The target is a plasmid stabilization protein from the Parcubacteria group.

Target sequence: MKIIFHRDFHKRYEKMRPSEQKRTDERIRIFQQNRSHPILNNHTLSYPYEGCRSINITGDLRAVFREIAPDVIRFIIAGTHAELYE

Starting binder: DPKEEIKIIEEIIKELKSEYNDFIKVLSKENDKVEELILKLEKKGSKKAKKLLKKAIKLYKKLNKKMDKAPNIYAKTKHILKKEIKELESQ

All structures and outcomes here are computed predictions, not laboratory measurements.

## Variant 1

Problem: Is D32S/N64H/P71K predicted to reduce binding to the target?

Solution: Yes, sharply. In the starting binder, D32 on helix 1 hydrogen-bonds to the backbone of target G59. On helix 2, N64 hydrogen-bonds to target N56, and P71 rests against target H81 and Y85. The variant has no reliable binding position, so the responsible substitution is unknown.

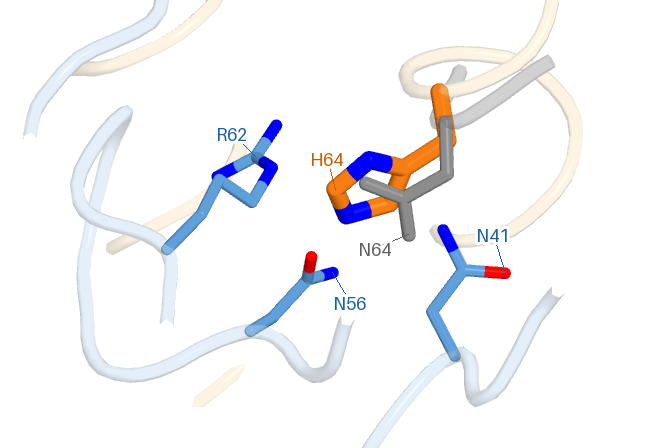
N64H near target N41, N56 and R62, with the old side chain gray, the new one orange and target residues blue. These views use one predicted model apiece and draw its polar contacts as dashes; the discussion ignores those that don't recur across predictions.

## Variant 2

Problem: Describe the predicted binding of D68Q compared with the starting design.

Solution: It is weaker. On helix 2, glutamine keeps aspartate's hydrogen bonds to target N41 and H43 but, being neutral, loses the salt bridge to target R62. That may contribute, as may a lost bond from binder S28 to the target's D60 backbone.

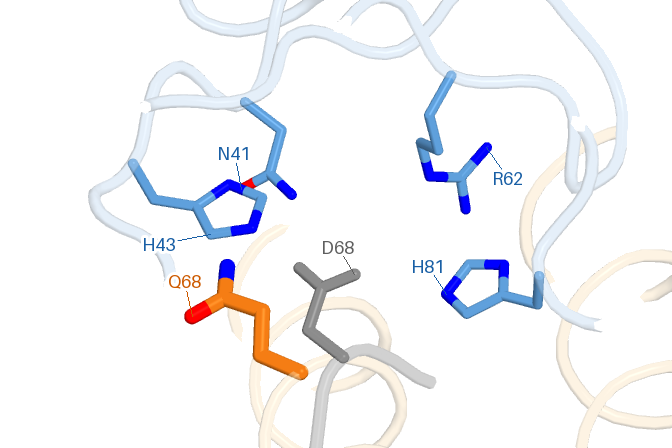
D68Q near target N41, H43, R62 and H81.

## Variant 3

Problem: Does predicted binding get worse or better with S28T/E35R/M67V?

Solution: Much worse, and the complex is too uncertain to show new contacts. Binder E35, on helix 1, forms salt bridges with target R23 and R27, which would plausibly repel an arginine. The branched replacements for binder S28 and M67, both near target G59, could also contribute.

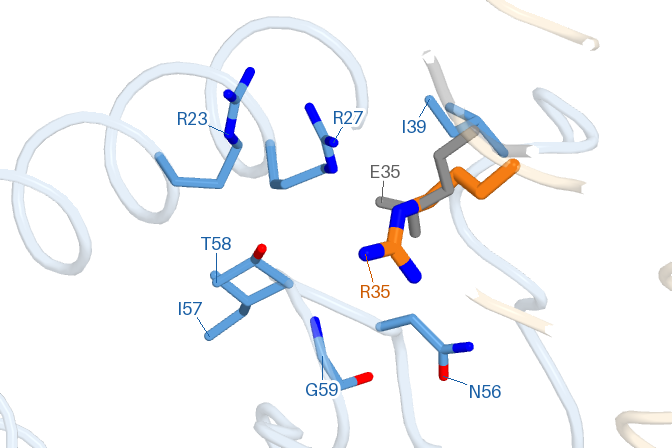
E35R near target R23, R27 and I39.

## Variant 4

Problem: Assess whether Y20F/K76N/K82R damages predicted binding.

Solution: It doesn't; modelled binding improves greatly. On helix 1, Y20 only grazes target H81 and Y85, whereas F20 packs against both, perhaps fitting better without the hydroxyl. N76 and R82, on helix 2, make only faint contacts with target Y47 and E86, respectively.

Binder Y74 and A75 now pack against target Y85 and Y47, and binder K78 hydrogen-bonds to the Y85 backbone. The gain comes despite losing the salt bridge at binder D68. No substitution can be credited alone, and all three carry forward.

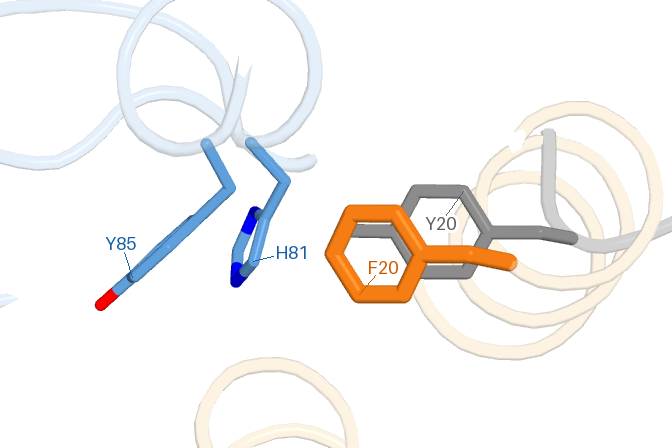
Y20F near target H81 and Y85.

## Variant 5

Problem: What's the predicted binding verdict on S28R/P71A/A75F?

Solution: Unfavorable: much weaker binding than the best design so far. Binder R28 gains a salt bridge with target D60, A71 adds contact with target H81, and F75 spreads across target Y47, P48 and Y85. However, binder F20 loses target Y85, and binder I24 loses target H81. The larger side chains may displace the helices from a better fit.

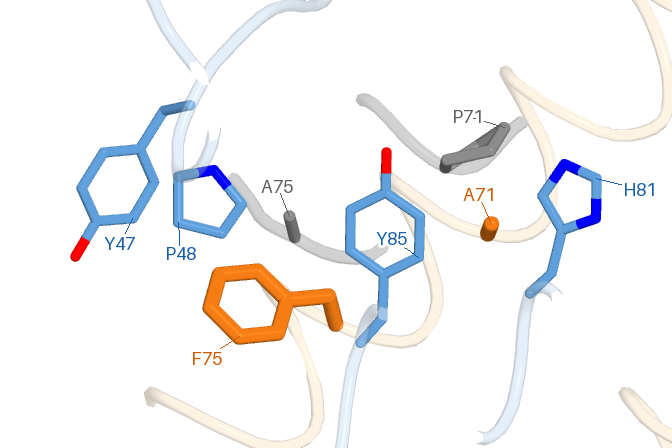
A75F and P71A near target Y47, P48, H81 and Y85.

## Variant 6

Problem: Is M67Q expected to reduce binding to the target?

Solution: No, it is predicted to increase it. Methionine on helix 2 only brushes target R62 and H81. Glutamine has similar reach, but its amide hydrogen-bonds to target R62 and the G59 backbone, which probably suits this polar site better. Binder S28 also gains a bond to that backbone. M67Q carries forward.

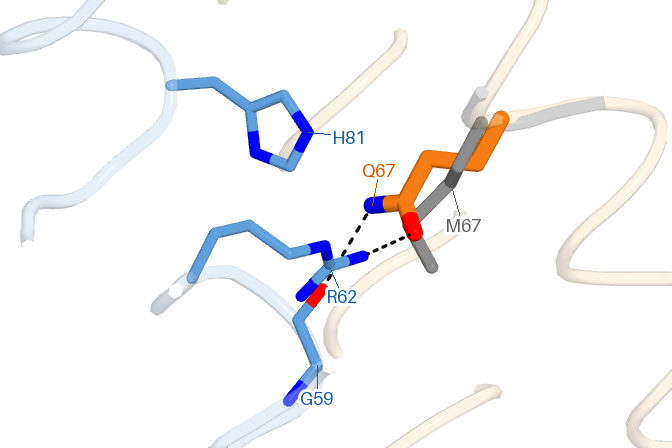
M67Q near target G59, R62 and H81.

## Variant 7

Problem: Describe the predicted binding of S28G/E35G/R82K compared with the best design so far.

Solution: It is far weaker. Binder G28 loses serine's hydrogen bond to target G59, and G35 loses the salt bridges to target R23 and R27. K82 gives up a marginal contact with target E86. Two glycines may also loosen helix 1, consistent with binder I38 losing its packing against target I39.

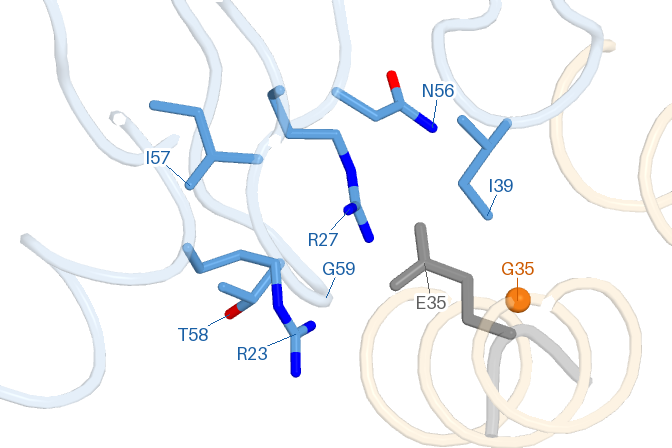
E35G near target R23, R27 and I39.

## Variant 8

Problem: With F20 and Q67 in the binder, does D68Q make predicted binding worse or better?

Solution: Much worse. Q68 keeps the bond to target N41 and adds one to target H43, but neighboring Q67 loses its bond to the target's G59 backbone. D68 has no salt bridge to lose here, so its advantage in both backgrounds may reflect its shorter length or a looser electrostatic attraction.

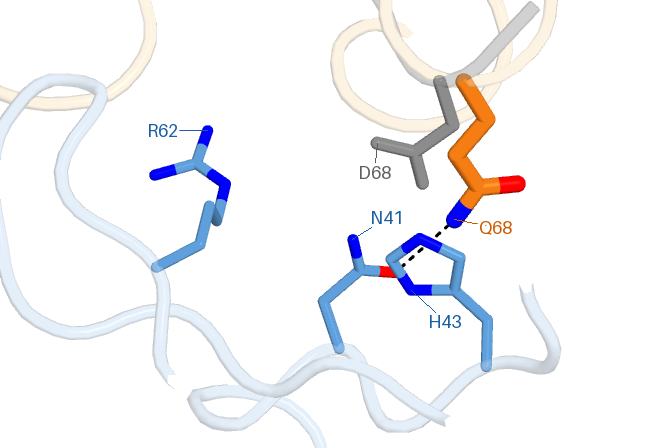
D68Q near target N41, H43 and R62.

## Variant 9

Problem: Assess whether Y60F/P71N/Y74M damages predicted binding.

Solution: It does; modelled binding suffers badly. On helix 2, F60 still packs against target P38 and I39, but without a hydroxyl it cannot bond to target N56 or the I39 backbone. Binder N71 trades target Y85 for a hydrogen bond to H81, and M74 also loses Y85. Either the missing hydroxyl or the reduced packing could explain the drop.

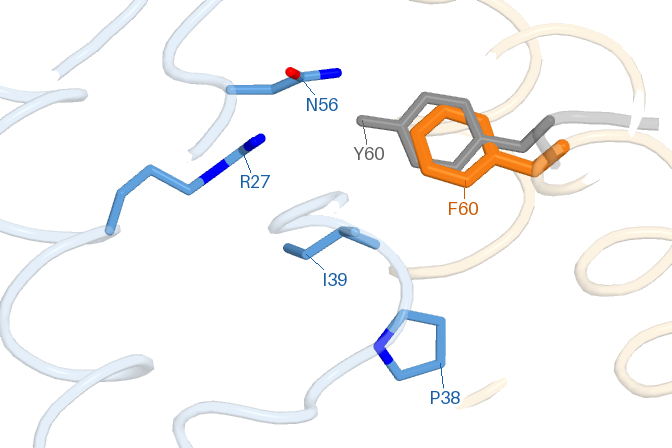
Y60F near target R27, P38, I39 and N56.

## Variant 10

Problem: What's the predicted binding verdict on D68M/Y74R/A75S?

Solution: Unfavorable: far weaker binding. Binder M68 stays against target H43 but drops the hydrogen bond to target N41. R74 only skims target H81 and Y85, and S75 loses target Y47. Binder F20 and P71 also come away from Y85, suggesting that these target rings prefer nonpolar or aromatic partners, though D68M may share the blame.

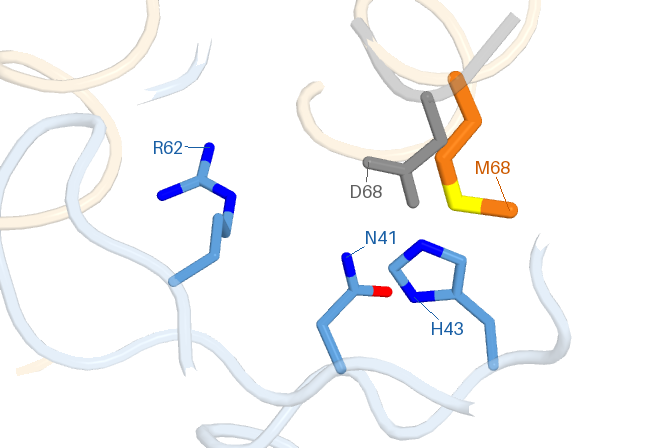
D68M near target N41, H43 and R62.

## Variant 11

Problem: Is N31I/L52E/S90A predicted to reduce binding to the target?

Solution: No, it is predicted to increase it. On helix 1, I31 packs against target G59, which asparagine only grazes. Glycine leaves the backbone accessible to a nonpolar side chain, making this a plausible source of the gain. Binder positions 52 and 90 have no steady target contact before or after, but indirect effects remain possible. All three substitutions carry forward.

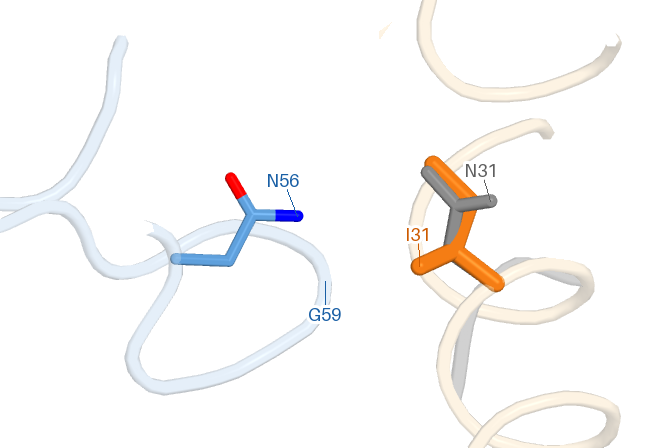
N31I near target N56 and G59.

## Variant 12

Problem: Describe the predicted binding of E35I/P71L/N76S compared with the best design so far.

Solution: It is about the same. Binder I35 gives up the salt bridges to target R23 and R27 but keeps target I39 and adds T58. L71 covers target H81 as well as Y85, while S76 loses a faint contact with target Y47. New packing may offset the lost bridges and the contacts that binder D68 also loses. The substitutions are not kept.

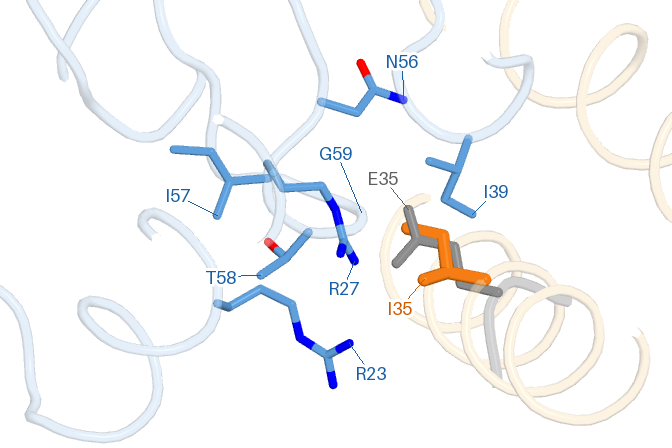
E35I near target R23, R27, I39 and T58.

## Variant 13

Problem: Does predicted binding get worse or better with N76Y?

Solution: Most likely neither. The binder's new tyrosine packs against target Y47, which asparagine only brushes. Binder A75 and H79 already contact that ring, so another partner may add little. N76 stays.

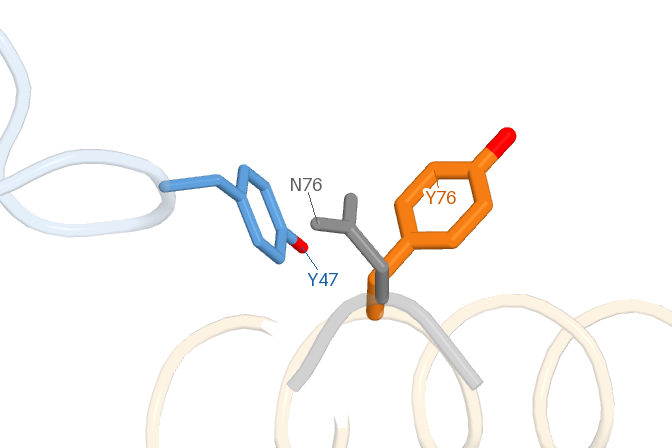
N76Y near target Y47.

## Variant 14

Problem: Assess whether I38V/N64Q/P71F damages predicted binding.

Solution: It does, severely, and the binder cannot be placed with confidence. Valine shortens a side chain that packs against target I39, glutamine lengthens the amide that bonds to target N56, and phenylalanine adds bulk beside target Y85. Each is chemically modest or plausible, but any could spoil a close fit.

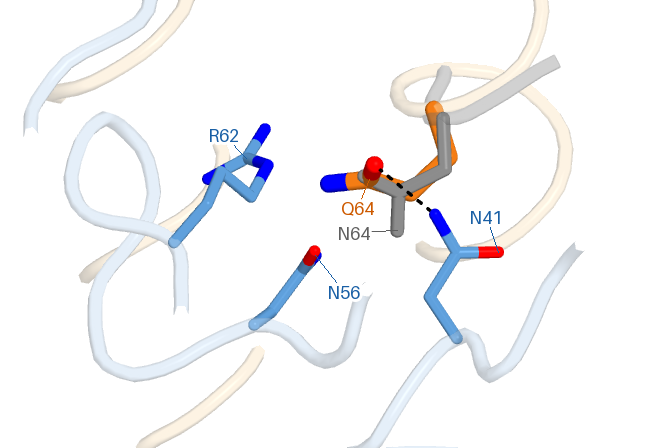
N64Q near target N41, N56 and R62.

## Variant 15

Problem: What's the predicted binding verdict on A75V?

Solution: Indifferent: no real change. Valine extends the binder's packing from target Y47 to P48 and Y85, but binder N72 and H79 lose their hydrogen bonds to Y47. The gains and losses appear to cancel, and A75 stays.

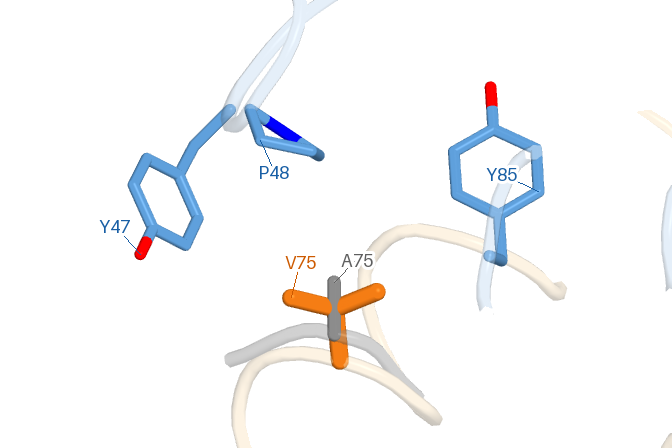
A75V near target Y47, P48 and Y85.

## Variant 16

Problem: Is N72Q expected to reduce binding to the target?

Solution: No, predicted binding holds. On helix 2, the longer amide still rests against target S46 but no longer bonds to the target's Y47 backbone. That bond seems dispensable, perhaps because water can replace it. N72 stays.

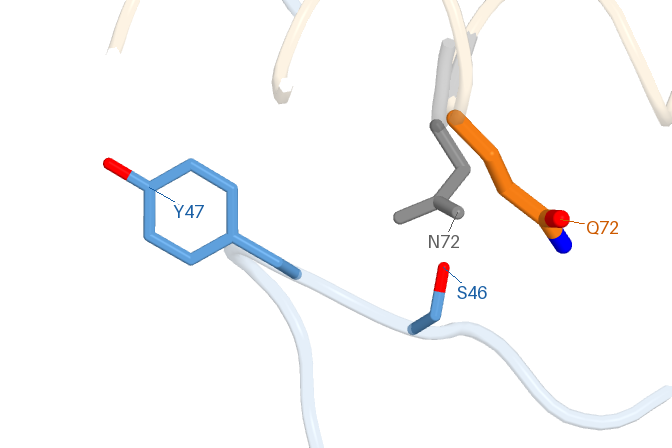
N72Q near target S46 and Y47.

## Variant 17

Problem: Describe the predicted binding of R82E compared with the best design so far.

Solution: It is essentially unchanged. The binder loses a glancing contact with target E86, along with the bond from its K78 to the target's Y85 backbone. Position 82 is probably too peripheral for a charge reversal to matter. R82 stays.

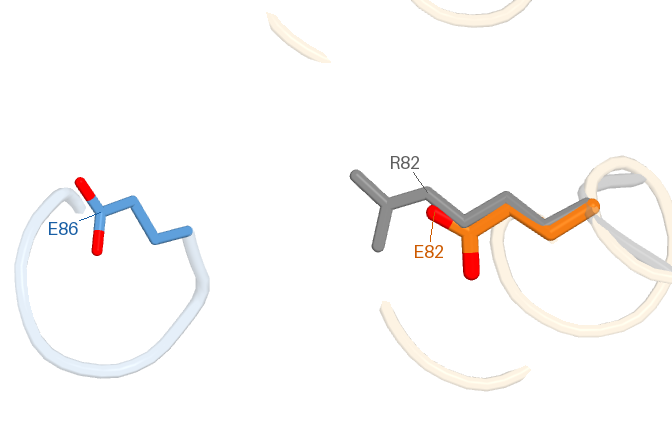
R82E near target E86.

## Variant 18

Problem: Does predicted binding get worse or better with N64D/Q67E/N76A?

Solution: Much worse, with no dependable structure for the complex. Two binder amides that bond to target N56, G59 and R62 become carboxylates, which cannot donate hydrogen bonds. They also concentrate negative charge near binder D68 and target D60. This seems a likelier cause than trimming the peripheral N76.

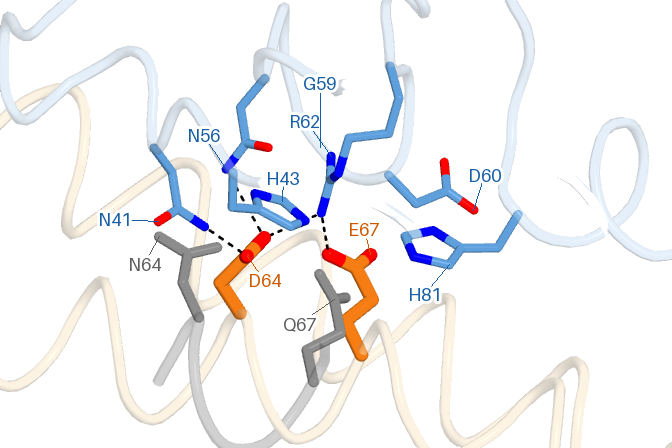
Q67E and N64D near target N41, N56, G59, D60 and R62.

## Variant 19

Problem: Assess whether E35K/N64T/K78L damages predicted binding.

Solution: It does, heavily, and the binder's placement is uncertain. Lysine brings positive charge toward target R23 and R27, threonine removes the amide that bonds to target N56, and leucine removes the amine near the target's Y85 backbone. These possible costs cannot be separated.

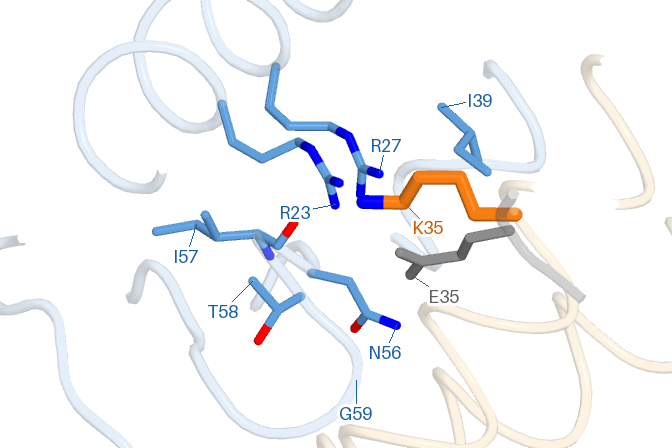
E35K, laid onto the earlier design's pose, near target R23, R27 and I39.

## What the predictions favor

The best design overall is variant 11, which carries Y20F/N31I/L52E/M67Q/K76N/K82R/S90A and is predicted to bind far better than the starting design.

Final binder: DPKEEIKIIEEIIKELKSEFNDFIKVLSKEIDKVEELILKLEKKGSKKAKKELKKAIKLYKKLNKKQDKAPNIYANTKHILRKEIKELEAQ

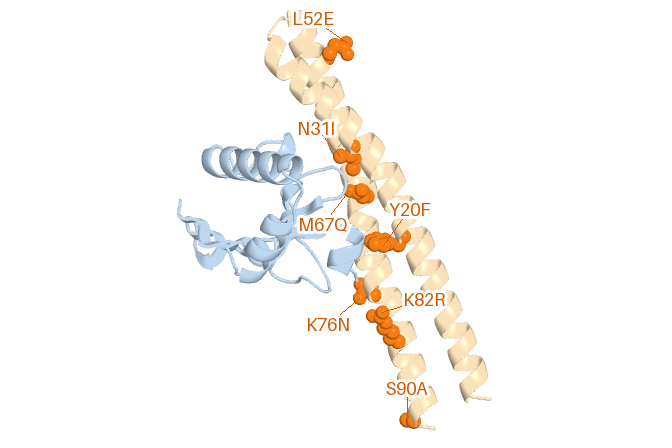
The final complex, with the target pale blue, the binder pale orange and side chains that differ from the start as orange spheres.

Around target N41, N56, G59 and R62, the predictions favor polar side chains of the right length. Binder Q67 and D68 have the clearest support, from single substitutions. Binder S28, D32, Y60 and N64 complete the hydrogen bonding. Every variant that replaces N64 loses a reliable binding position, though each also changes other residues.

Beside these bonds, the predictions favor nonpolar and aromatic packing: binder F20, I24, P71 and Y74 against target H81 and Y85, I31 against target G59, and I38, I57 and Y60 against target P38 and I39. Binder position 35 suits glutamate facing target R23 and R27, although isoleucine is tolerated in one combination. Position 75 accepts a small nonpolar residue against target Y47, and positions 72, 76 and 82 tolerate the single substitutions tried.

Avoid glutamine at binder position 68. On the weaker evidence of combined substitutions, also avoid positive charge at 35, glycine at 28 and 35, acids at 64 and 67, losing the Y60 hydroxyl, and losing the packing around target Y85. Added contacts do not ensure better predicted binding, especially when they come at the expense of existing ones.